# Side-chain swaps in a minibinder for a DUF4274 protein

The target is a DUF4274 domain-containing protein from Bacillota.

Target sequence: MDNTKYKWLQDILYEENPDIIESQIERIDNSISLHIFAGNYNWNNGFKIPNNIINNEYCDLGTALMLFYSADGYRMLEDEQGFASSNLDKWKEFLTTLYNRIINKQFKQQNIAFTPPLTKIQIFKLKKKSADISSIFLENLAGNEVEIPKL

Starting binder sequence: MSERVRVVLEALREQGFTVSSIMSVSRRYENGEDIDDELADRFERAVDRLYRAYLRNKDEEDPEARYIALKEPRDELFAVAWEILEELEQ

Predicted structure:
Amino acid sequence: MDNTKYKWLQDILYEENPDIIESQIERIDNSISLHIFAGNYNWNNGFKIPNNIINNEYCDLGTALMLFYSADGYRMLEDEQGFASSNLDKWKEFLTTLYNRIINKQFKQQNIAFTPPLTKIQIFKLKKKSADISSIFLENLAGNEVEIPKL
Amino acid sequence: MSERVRVVLEALREQGFTVSSIMSVSRRYENGEDIDDELADRFERAVDRLYRAYLRNKDEEDPEARYIALKEPRDELFAVAWEILEELEQ
């Protein structure tokens, strides 16, 4: 893997000052770069940075769906009552915001492919639990396959 | 990464679960970063429970039965993982 190609993303990923990270994410004007950054995100660093990513106008729907499942969005879909009663306020707020943006079609970039990480059993259980579940969470999203190198 | 964590991660991936949160918590252990003692104990117990449930059910031919058998320890593992991760933001 050619690490020099993505050195600037790696520098953002390891930046210690969150205000600098926020301003640098705002300046990313490439959906593929945001996708690669999001795929390398360490959740020990909280929800501020993921919120900055989904607020960037170049954030692709494929990236949004990847973040949704990486944040354990399956649990929100599978157990709505358990999710609502959770006291993990930051986790709930992030997933709720992201869920609503996805179902309201607020991601204008739709060029990156995404395959939901769901088995047939999981899909069956989700449909059985909620007849109204949007297919956007269940079906493959067409687009360009983007490899995510380790930063 | 401990052998039990490795087995548990593979079992979860086989059932379709994204394991980013558990990987993030595992990185804290690898880096020697502090985790609240009670949360660490719950995490380790959840890993052990899921590991034992996996071993007891690995020969079950019905995929739904295997899925159901792992549900309780899996849900606890994910819940405690996010408790650990959200604690750090404070």
């Amino acid at each position: 893997m050619d690490n020099t190609k993505y050195k600037w993303l790696q520098d953002i990923l390891y930046e210690e000052n969150p205000d600098i990270i926020e301003s640098q994410i705002e300046r990313i004007d490439n959906s593929i770069s945001l996708h690669i950054f999001a795929g390398n995100y360490n959740w020990n660093n909280g929800f501020k940075i993921p919120n900055n990513i989904i607020n960037n106008e170049y954030c692709d729907l494929g990236t949004a769906l990847m973040l949704f499942y990486s944040a354990d969005g399956y649990r929100m879909l599978e157990d709505e009552q358990g999710f609502a009663s959770s006291n993990l306020d930051k986790w709930k707020e992030f997933l709720t915001t992201l869920y609503n943006r996805i179902i309201n079609k607020q991601f204008k970039q739709q060029n990156i492919a995404f395959t939901p990480p769901l088995t047939k059993i999981q899909i069956f259980k989700l449909k059985k639990k909620s007849a109204d579940i949007s297919s956007i969470f269940l079906e493959n999203l067409a687009g360009n396959e983007v490899e995510i190198p380790k930063l | 990464m401990s052998e039990r964590v490795r087995v548990v991660l593979e079992a979860l991936r086989e059932q379709g679960f994204t394991v980013s949160s558990i990987m993030s918590v595992s990185r804290r252990y690898e880096n020697g970063e502090d985790i609240d003692d009670e949360l660490a104990d719950r995490f380790e117990r959840a890993v052990d429970r899921l590991y034992r449930a996996y071993l007891r059910n690995k020969d079950e031919e019905d995929p739904e039965a295997r899925y159901i058998a792992l549900k309780e320890p899996r849900d606890e593992l994910f819940a405690v993982a996010w408790e650990i991760l959200e604690e750090l933001e404070q």

All structures and binding effects described here are predicted by computer, not measured in a laboratory.

## Aspartate in place of Ala79

Is predicted binding lost with aspartate in place of the binder's Ala79? No, it improves over the starting design.

The alanine, on helix 4, only grazes the target's Arg75 and Leu88. Aspartate forms a salt bridge with that arginine, and this pairing of opposite charges probably outweighs hydrogen bonds lost elsewhere, including that from binder Tyr67 to target Glu78. The swap is carried forward.

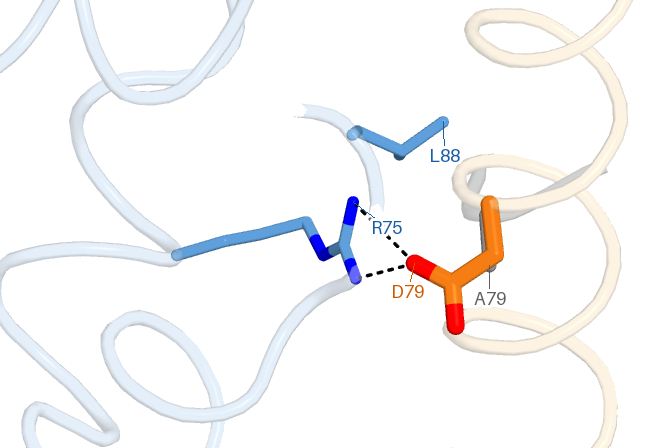
Binder position 79 is shown with the old alanine in gray, the new aspartate in orange, and target Arg75 and Leu88 in blue. Here and below, any dashes link polar atoms that lie close in one sampled model; only those that persist from model to model count as bonds in the text.

## Arginine in place of Ser24

Say we put arginine in place of Ser24 in the binder. Is the prediction a gain, a loss or no real change in binding? A large loss against the best design so far.

This helix 2 serine rests against target Trp43 and hydrogen-bonds to its backbone and to target Asn42, while its own backbone bonds to target Asn44. The arginine variant has no reliable modelled placement, so its contacts are unknown. A long, charged side chain may simply not fit here. Serine stays.

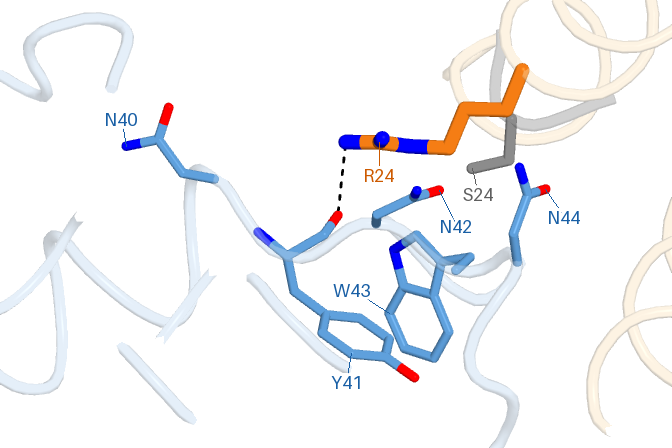
Arginine replaces binder Ser24, shown with the target stretch from Asn40 to Asn44.

## Lysine in place of Glu86

True or false: with lysine in place of Glu86, the binder is predicted to bind less well than the best design so far. True, modelled binding weakens.

From helix 4, the glutamate lies against target Leu88 and Lys90 and hydrogen-bonds to the target backbone at Lys90 and Trp91. Lysine retains only the Leu88 contact. A carboxylate can accept hydrogen bonds from backbone NH groups and a positively charged side chain cannot, which likely explains the decline. The swap is dropped.

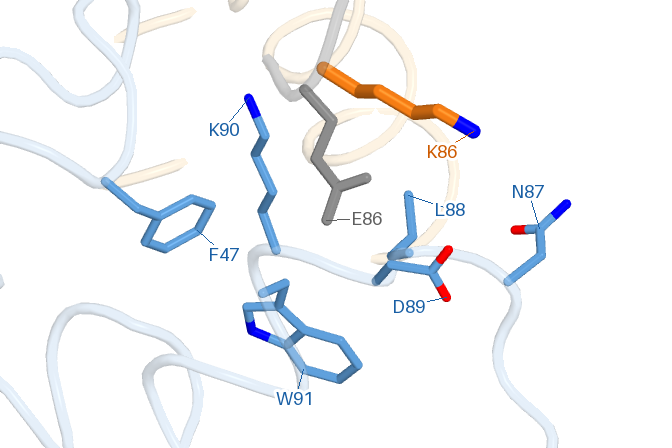
Lysine replaces binder Glu86, shown with target Phe47 and the stretch from Asn87 to Trp91.

## Arginine in place of Tyr67

Is the variant with arginine in place of Tyr67 predicted to bind worse than the best design so far? Yes, it is worse.

The tyrosine, on binder helix 4, hydrogen-bonds to target Tyr74 and nestles against target Ile121, Gln122 and Lys125. Arginine holds on to Lys125 alone, bringing like charges together. The binder's Gln15 also loses its backbone hydrogen bond to target Gln122. Losing the ring's contacts is a plausible cause, perhaps compounded by repulsion. Tyrosine stays.

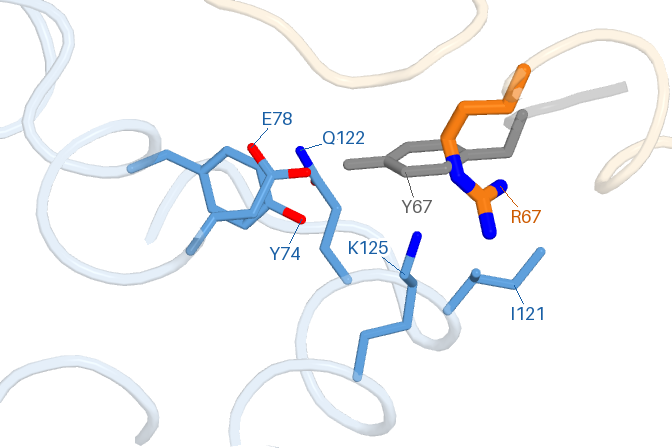
Arginine replaces binder Tyr67, shown with target Tyr74, Glu78, Ile121, Gln122 and Lys125.

## Tyrosine in place of Thr18

Relative to the best design so far, would tyrosine in place of the binder's Thr18 be expected to raise or lower binding? Raise it, most likely.

The threonine sits in a loop, touching target Tyr69 and Ser70 and hydrogen-bonding to the Tyr69 backbone. Tyrosine gives up that bond but keeps both neighbors and reaches target Pro117. Aromatic rings stack well on proline, so the broader contact may be the benefit. Elsewhere, binder Lys71 gains a salt bridge to target Glu78, which could also help. The swap is carried forward with Asp79.

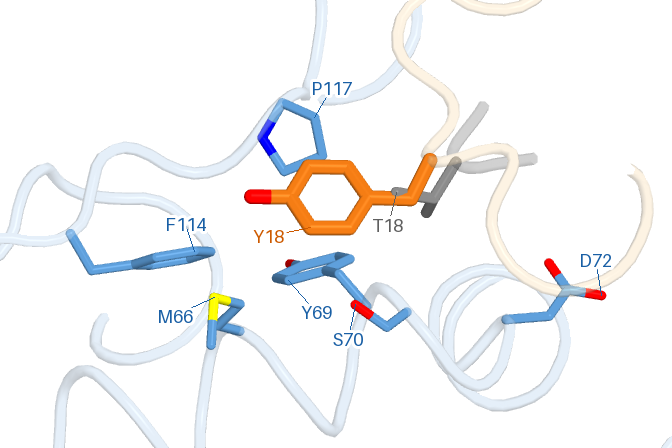
Tyrosine replaces binder Thr18, with target residues including Tyr69, Ser70 and Pro117.

## Alanine in place of Ser24

Is predicted binding lost with alanine in place of the binder's Ser24? Yes, it falls far below that of the best design so far.

Alanine preserves the contact with target Trp43 and the backbone hydrogen bond to target Asn44. Lacking a hydroxyl, however, it cannot bond to the Trp43 backbone. Hydrogen bonds from binder Gly16 to target Gln122 and from binder Arg28 to target Asn44 also disappear. Small size alone appears insufficient here, and the serine is kept.

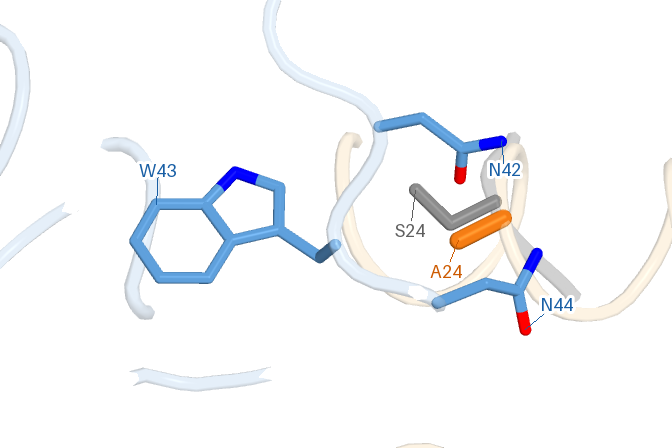
Alanine replaces binder Ser24 beside target Asn42, Trp43 and Asn44.

## Glycine in place of Ser20

Say the binder has glycine in place of Ser20. Should we expect a gain, a loss or no real change in binding? A steep loss compared with the best design so far.

The serine, on helix 2, sits against target Ser70. With glycine, no trustworthy complex emerges, so contacts cannot settle the cause. Glycine removes the side chain and tends to loosen helices, and either effect could matter. The swap is dropped.

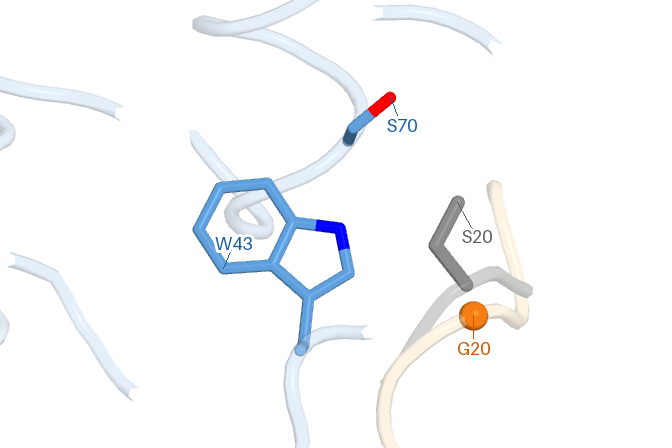
Glycine replaces binder Ser20, shown with target Trp43 and Ser70.

## Glutamate in place of Ser24

True or false: with glutamate in place of Ser24, the binder is no longer expected to bind as well as the best design so far. True, and by a wide margin.

Where serine engages target Trp43 and Asn44, glutamate finds no lasting partner. Further along helix 2, binder Arg27 loses touch with target Asn42, and binder Arg28 loses its hydrogen bond to target Asn44. Together with the arginine and alanine steps, this suggests that the site needs a side chain that is both small and able to hydrogen-bond. Serine stays.

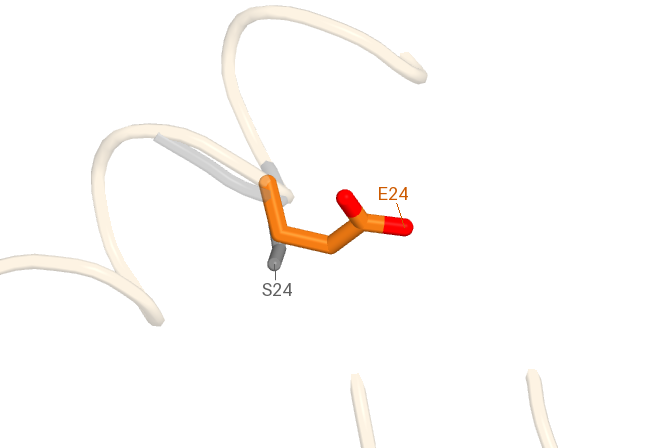
Glutamate replaces binder Ser24, with the old binder laid onto the new pose and no target residue near enough to draw.

## Arginine in place of Glu86

Is the variant with arginine in place of Glu86 worse in computed binding than the best design so far? Yes, far worse.

Arginine still touches target Leu88 and finds a hydrogen bond to the backbone of target Asn87, but it forfeits the glutamate's bonds to the target backbone at Lys90 and Trp91. The salt bridge between binder Lys71 and target Glu78 goes too. As with lysine, a positive group seems a poor substitute for a hydrogen-bond acceptor here. Glutamate is kept.

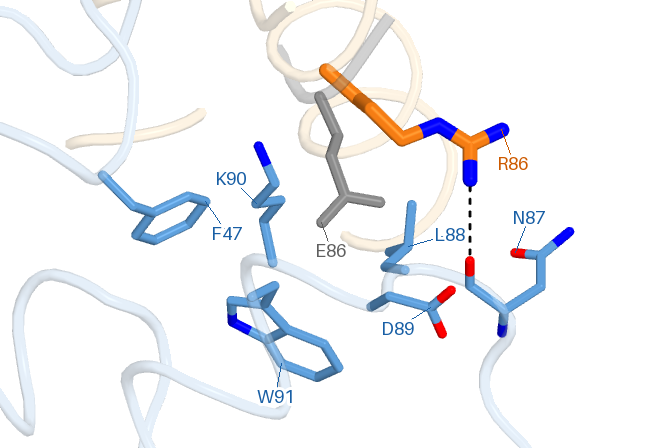
Arginine replaces binder Glu86, with target residues including Asn87, Leu88, Lys90 and Trp91.

## Glutamine in place of Tyr67

Would glutamine in place of the binder's Tyr67 be expected to raise or lower binding, relative to the best design so far? Most likely lower it, and sharply.

Glutamine only brushes target Tyr74, Ile121, Gln122 and Lys125, so the tyrosine's hydrogen bond and close packing are gone. Because glutamine is neutral, charge repulsion cannot account for both swaps at this position. Their shared problem is probably the missing aromatic ring and its hydroxyl. Tyrosine stays.

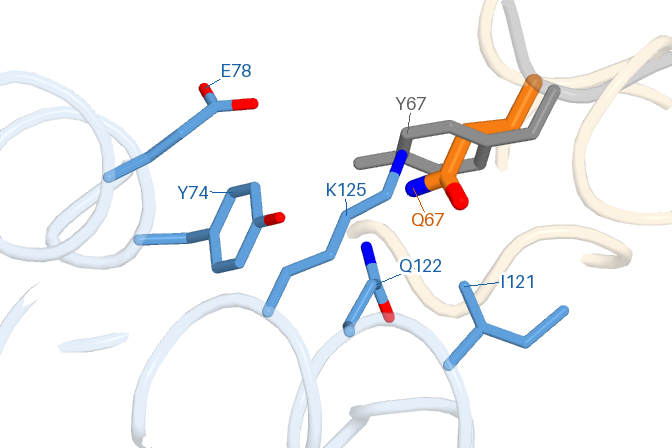
Glutamine replaces binder Tyr67, shown with target Tyr74, Glu78, Ile121, Gln122 and Lys125.

## Phenylalanine in place of Trp82

Is modelled binding lost with phenylalanine in place of the binder's Trp82? Yes, it declines greatly from the best design so far.

This helix 4 tryptophan lies among target Trp43, Phe47, Ala71, Asp72 and Trp91. Phenylalanine keeps the others but no longer reaches Trp43. Binder Arg27 and Arg28 also lose interactions with the same target loop, and new contacts, such as a hydrogen bond from binder Ser20 to target Trp43, do not appear to compensate. The patch seems to need the larger ring system, and tryptophan is kept.

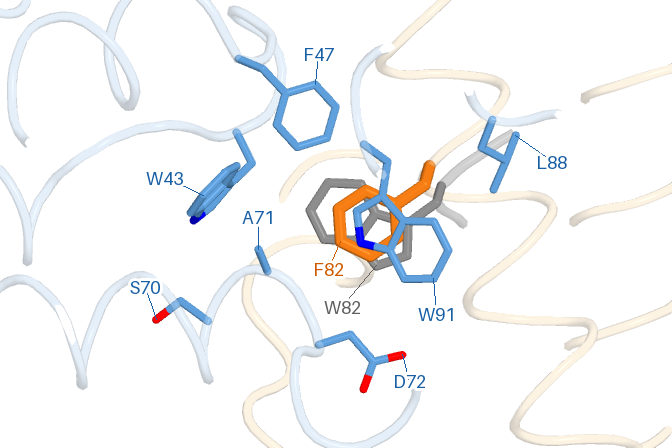
Phenylalanine replaces binder Trp82, with target residues including Trp43, Phe47, Ala71, Asp72 and Trp91.

## Arginine in place of Trp82

Say we give the binder arginine in place of Trp82. Gain, loss or no real change in predicted binding? A heavy loss against the best design so far.

The variant cannot be placed on the target with any certainty, leaving no new contacts to compare. Arginine would presumably bring a charge into a largely aromatic patch without supplying tryptophan's broad nonpolar face. The swap is dropped.

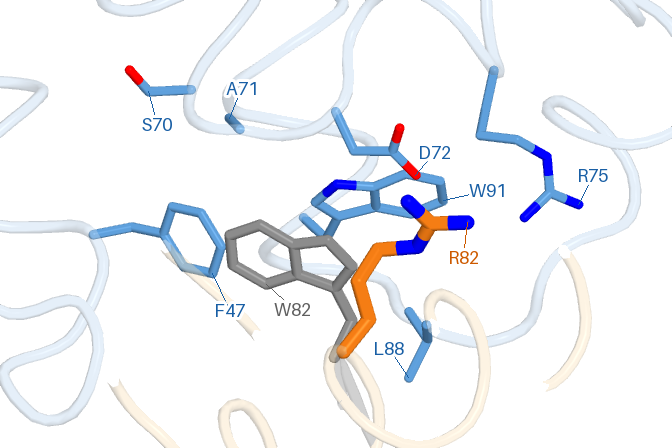
Arginine replaces binder Trp82, with the variant laid onto the earlier design's pose near target residues including Phe47, Asp72, Arg75 and Trp91.

## Arginine in place of Glu14

True or false: with arginine in place of Glu14, the binder falls short of the best design so far in predicted binding. True, it falls far short.

On binder helix 1, both side chains merely skim target Thr119, so local contacts do not explain the result. Elsewhere, binder Tyr67 gains a hydrogen bond to target Glu78 but leaves target Ile121, and binder Gly16 and Arg28 lose their hydrogen bonds to the target. The charge reversal may act indirectly. Glutamate stays.

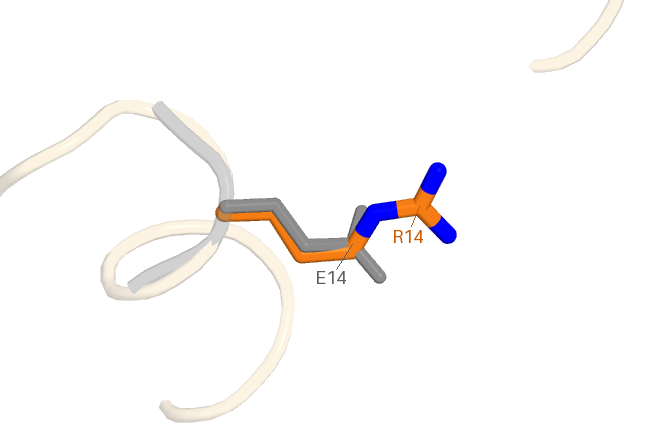
Arginine replaces binder Glu14, with no target residue close enough to draw.

## Arginine in place of Leu88

Is the variant with arginine in place of the binder's Leu88 expected to bind worse than the best design so far? No, it is predicted to bind better.

The leucine, in the loop after helix 4, hardly reaches target Asn44, whereas arginine settles against it. A long side chain with a polar tip plausibly suits this polar neighbor better. The gain comes even though binder Glu89 loses its packing against target Phe47 and a backbone hydrogen bond to target Lys90. The swap is carried forward with Asp79 and Tyr18.

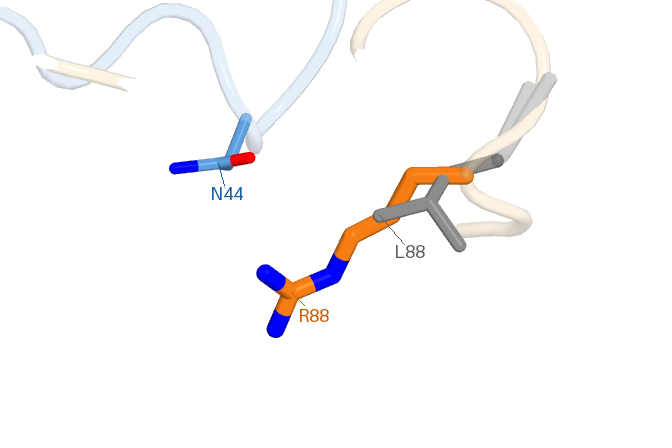
Arginine replaces binder Leu88 beside target Asn44.

## Threonine in place of Gln90

Relative to the best design so far, would threonine in place of the binder's Gln90 be expected to raise or lower binding? Neither; it would likely leave binding about the same.

This is the binder's C-terminal residue, and neither side chain stays in contact with the target, which probably explains the indifference. The swap is not carried forward.

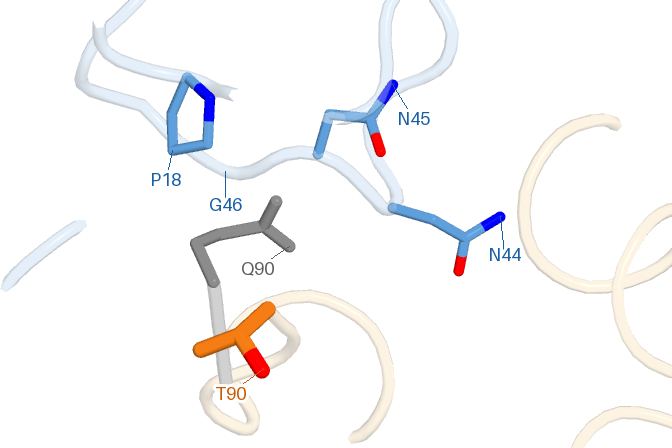
Threonine replaces binder Gln90, shown with target Pro18, Asn44, Asn45 and Gly46.

## What this target wants from a binder

The best design overall has tyrosine in place of Thr18, aspartate in place of Ala79 and arginine in place of Leu88. It is predicted to bind far better than the starting design, with a confidently modelled interface.

Final binder sequence: MSERVRVVLEALREQGFYVSSIMSVSRRYENGEDIDDELADRFERAVDRLYRAYLRNKDEEDPEARYIALKEPRDELFDVAWEILEEREQ

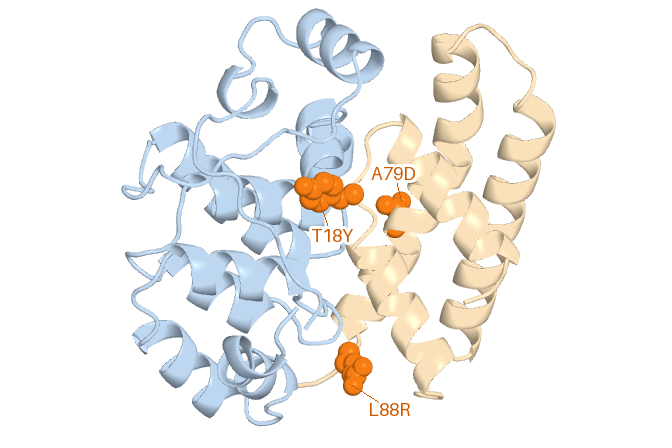
The whole final complex is shown with the target in pale blue, the binder in pale orange and the side chains that differ from the start as orange spheres.

On binder helix 4, the predictions favor large aromatic side chains and well-placed acids. Tryptophan at 82 spans the target's Trp43, Phe47 and Trp91, while tyrosine at 67 bonds to target Tyr74 and lies against the helix bearing Ile121 and Lys125. Aspartate at 79 pairs with target Arg75, and glutamate at 86 bonds to the target backbone at Lys90 and Trp91.

On binder helix 2, they favor serine at 20 and 24, with the small hydroxyl-bearing side chain at 24 meeting the backbone of target Trp43. In the binder's loops, they favor longer reach: tyrosine at 18 toward target Pro117, and arginine at 88 toward target Asn44.

The predictions argue against positive charges at binder positions 14, 67, 82 and 86, a smaller ring at 82, loss of the ring at 67, glycine at 20, and either added bulk or a missing hydroxyl at 24.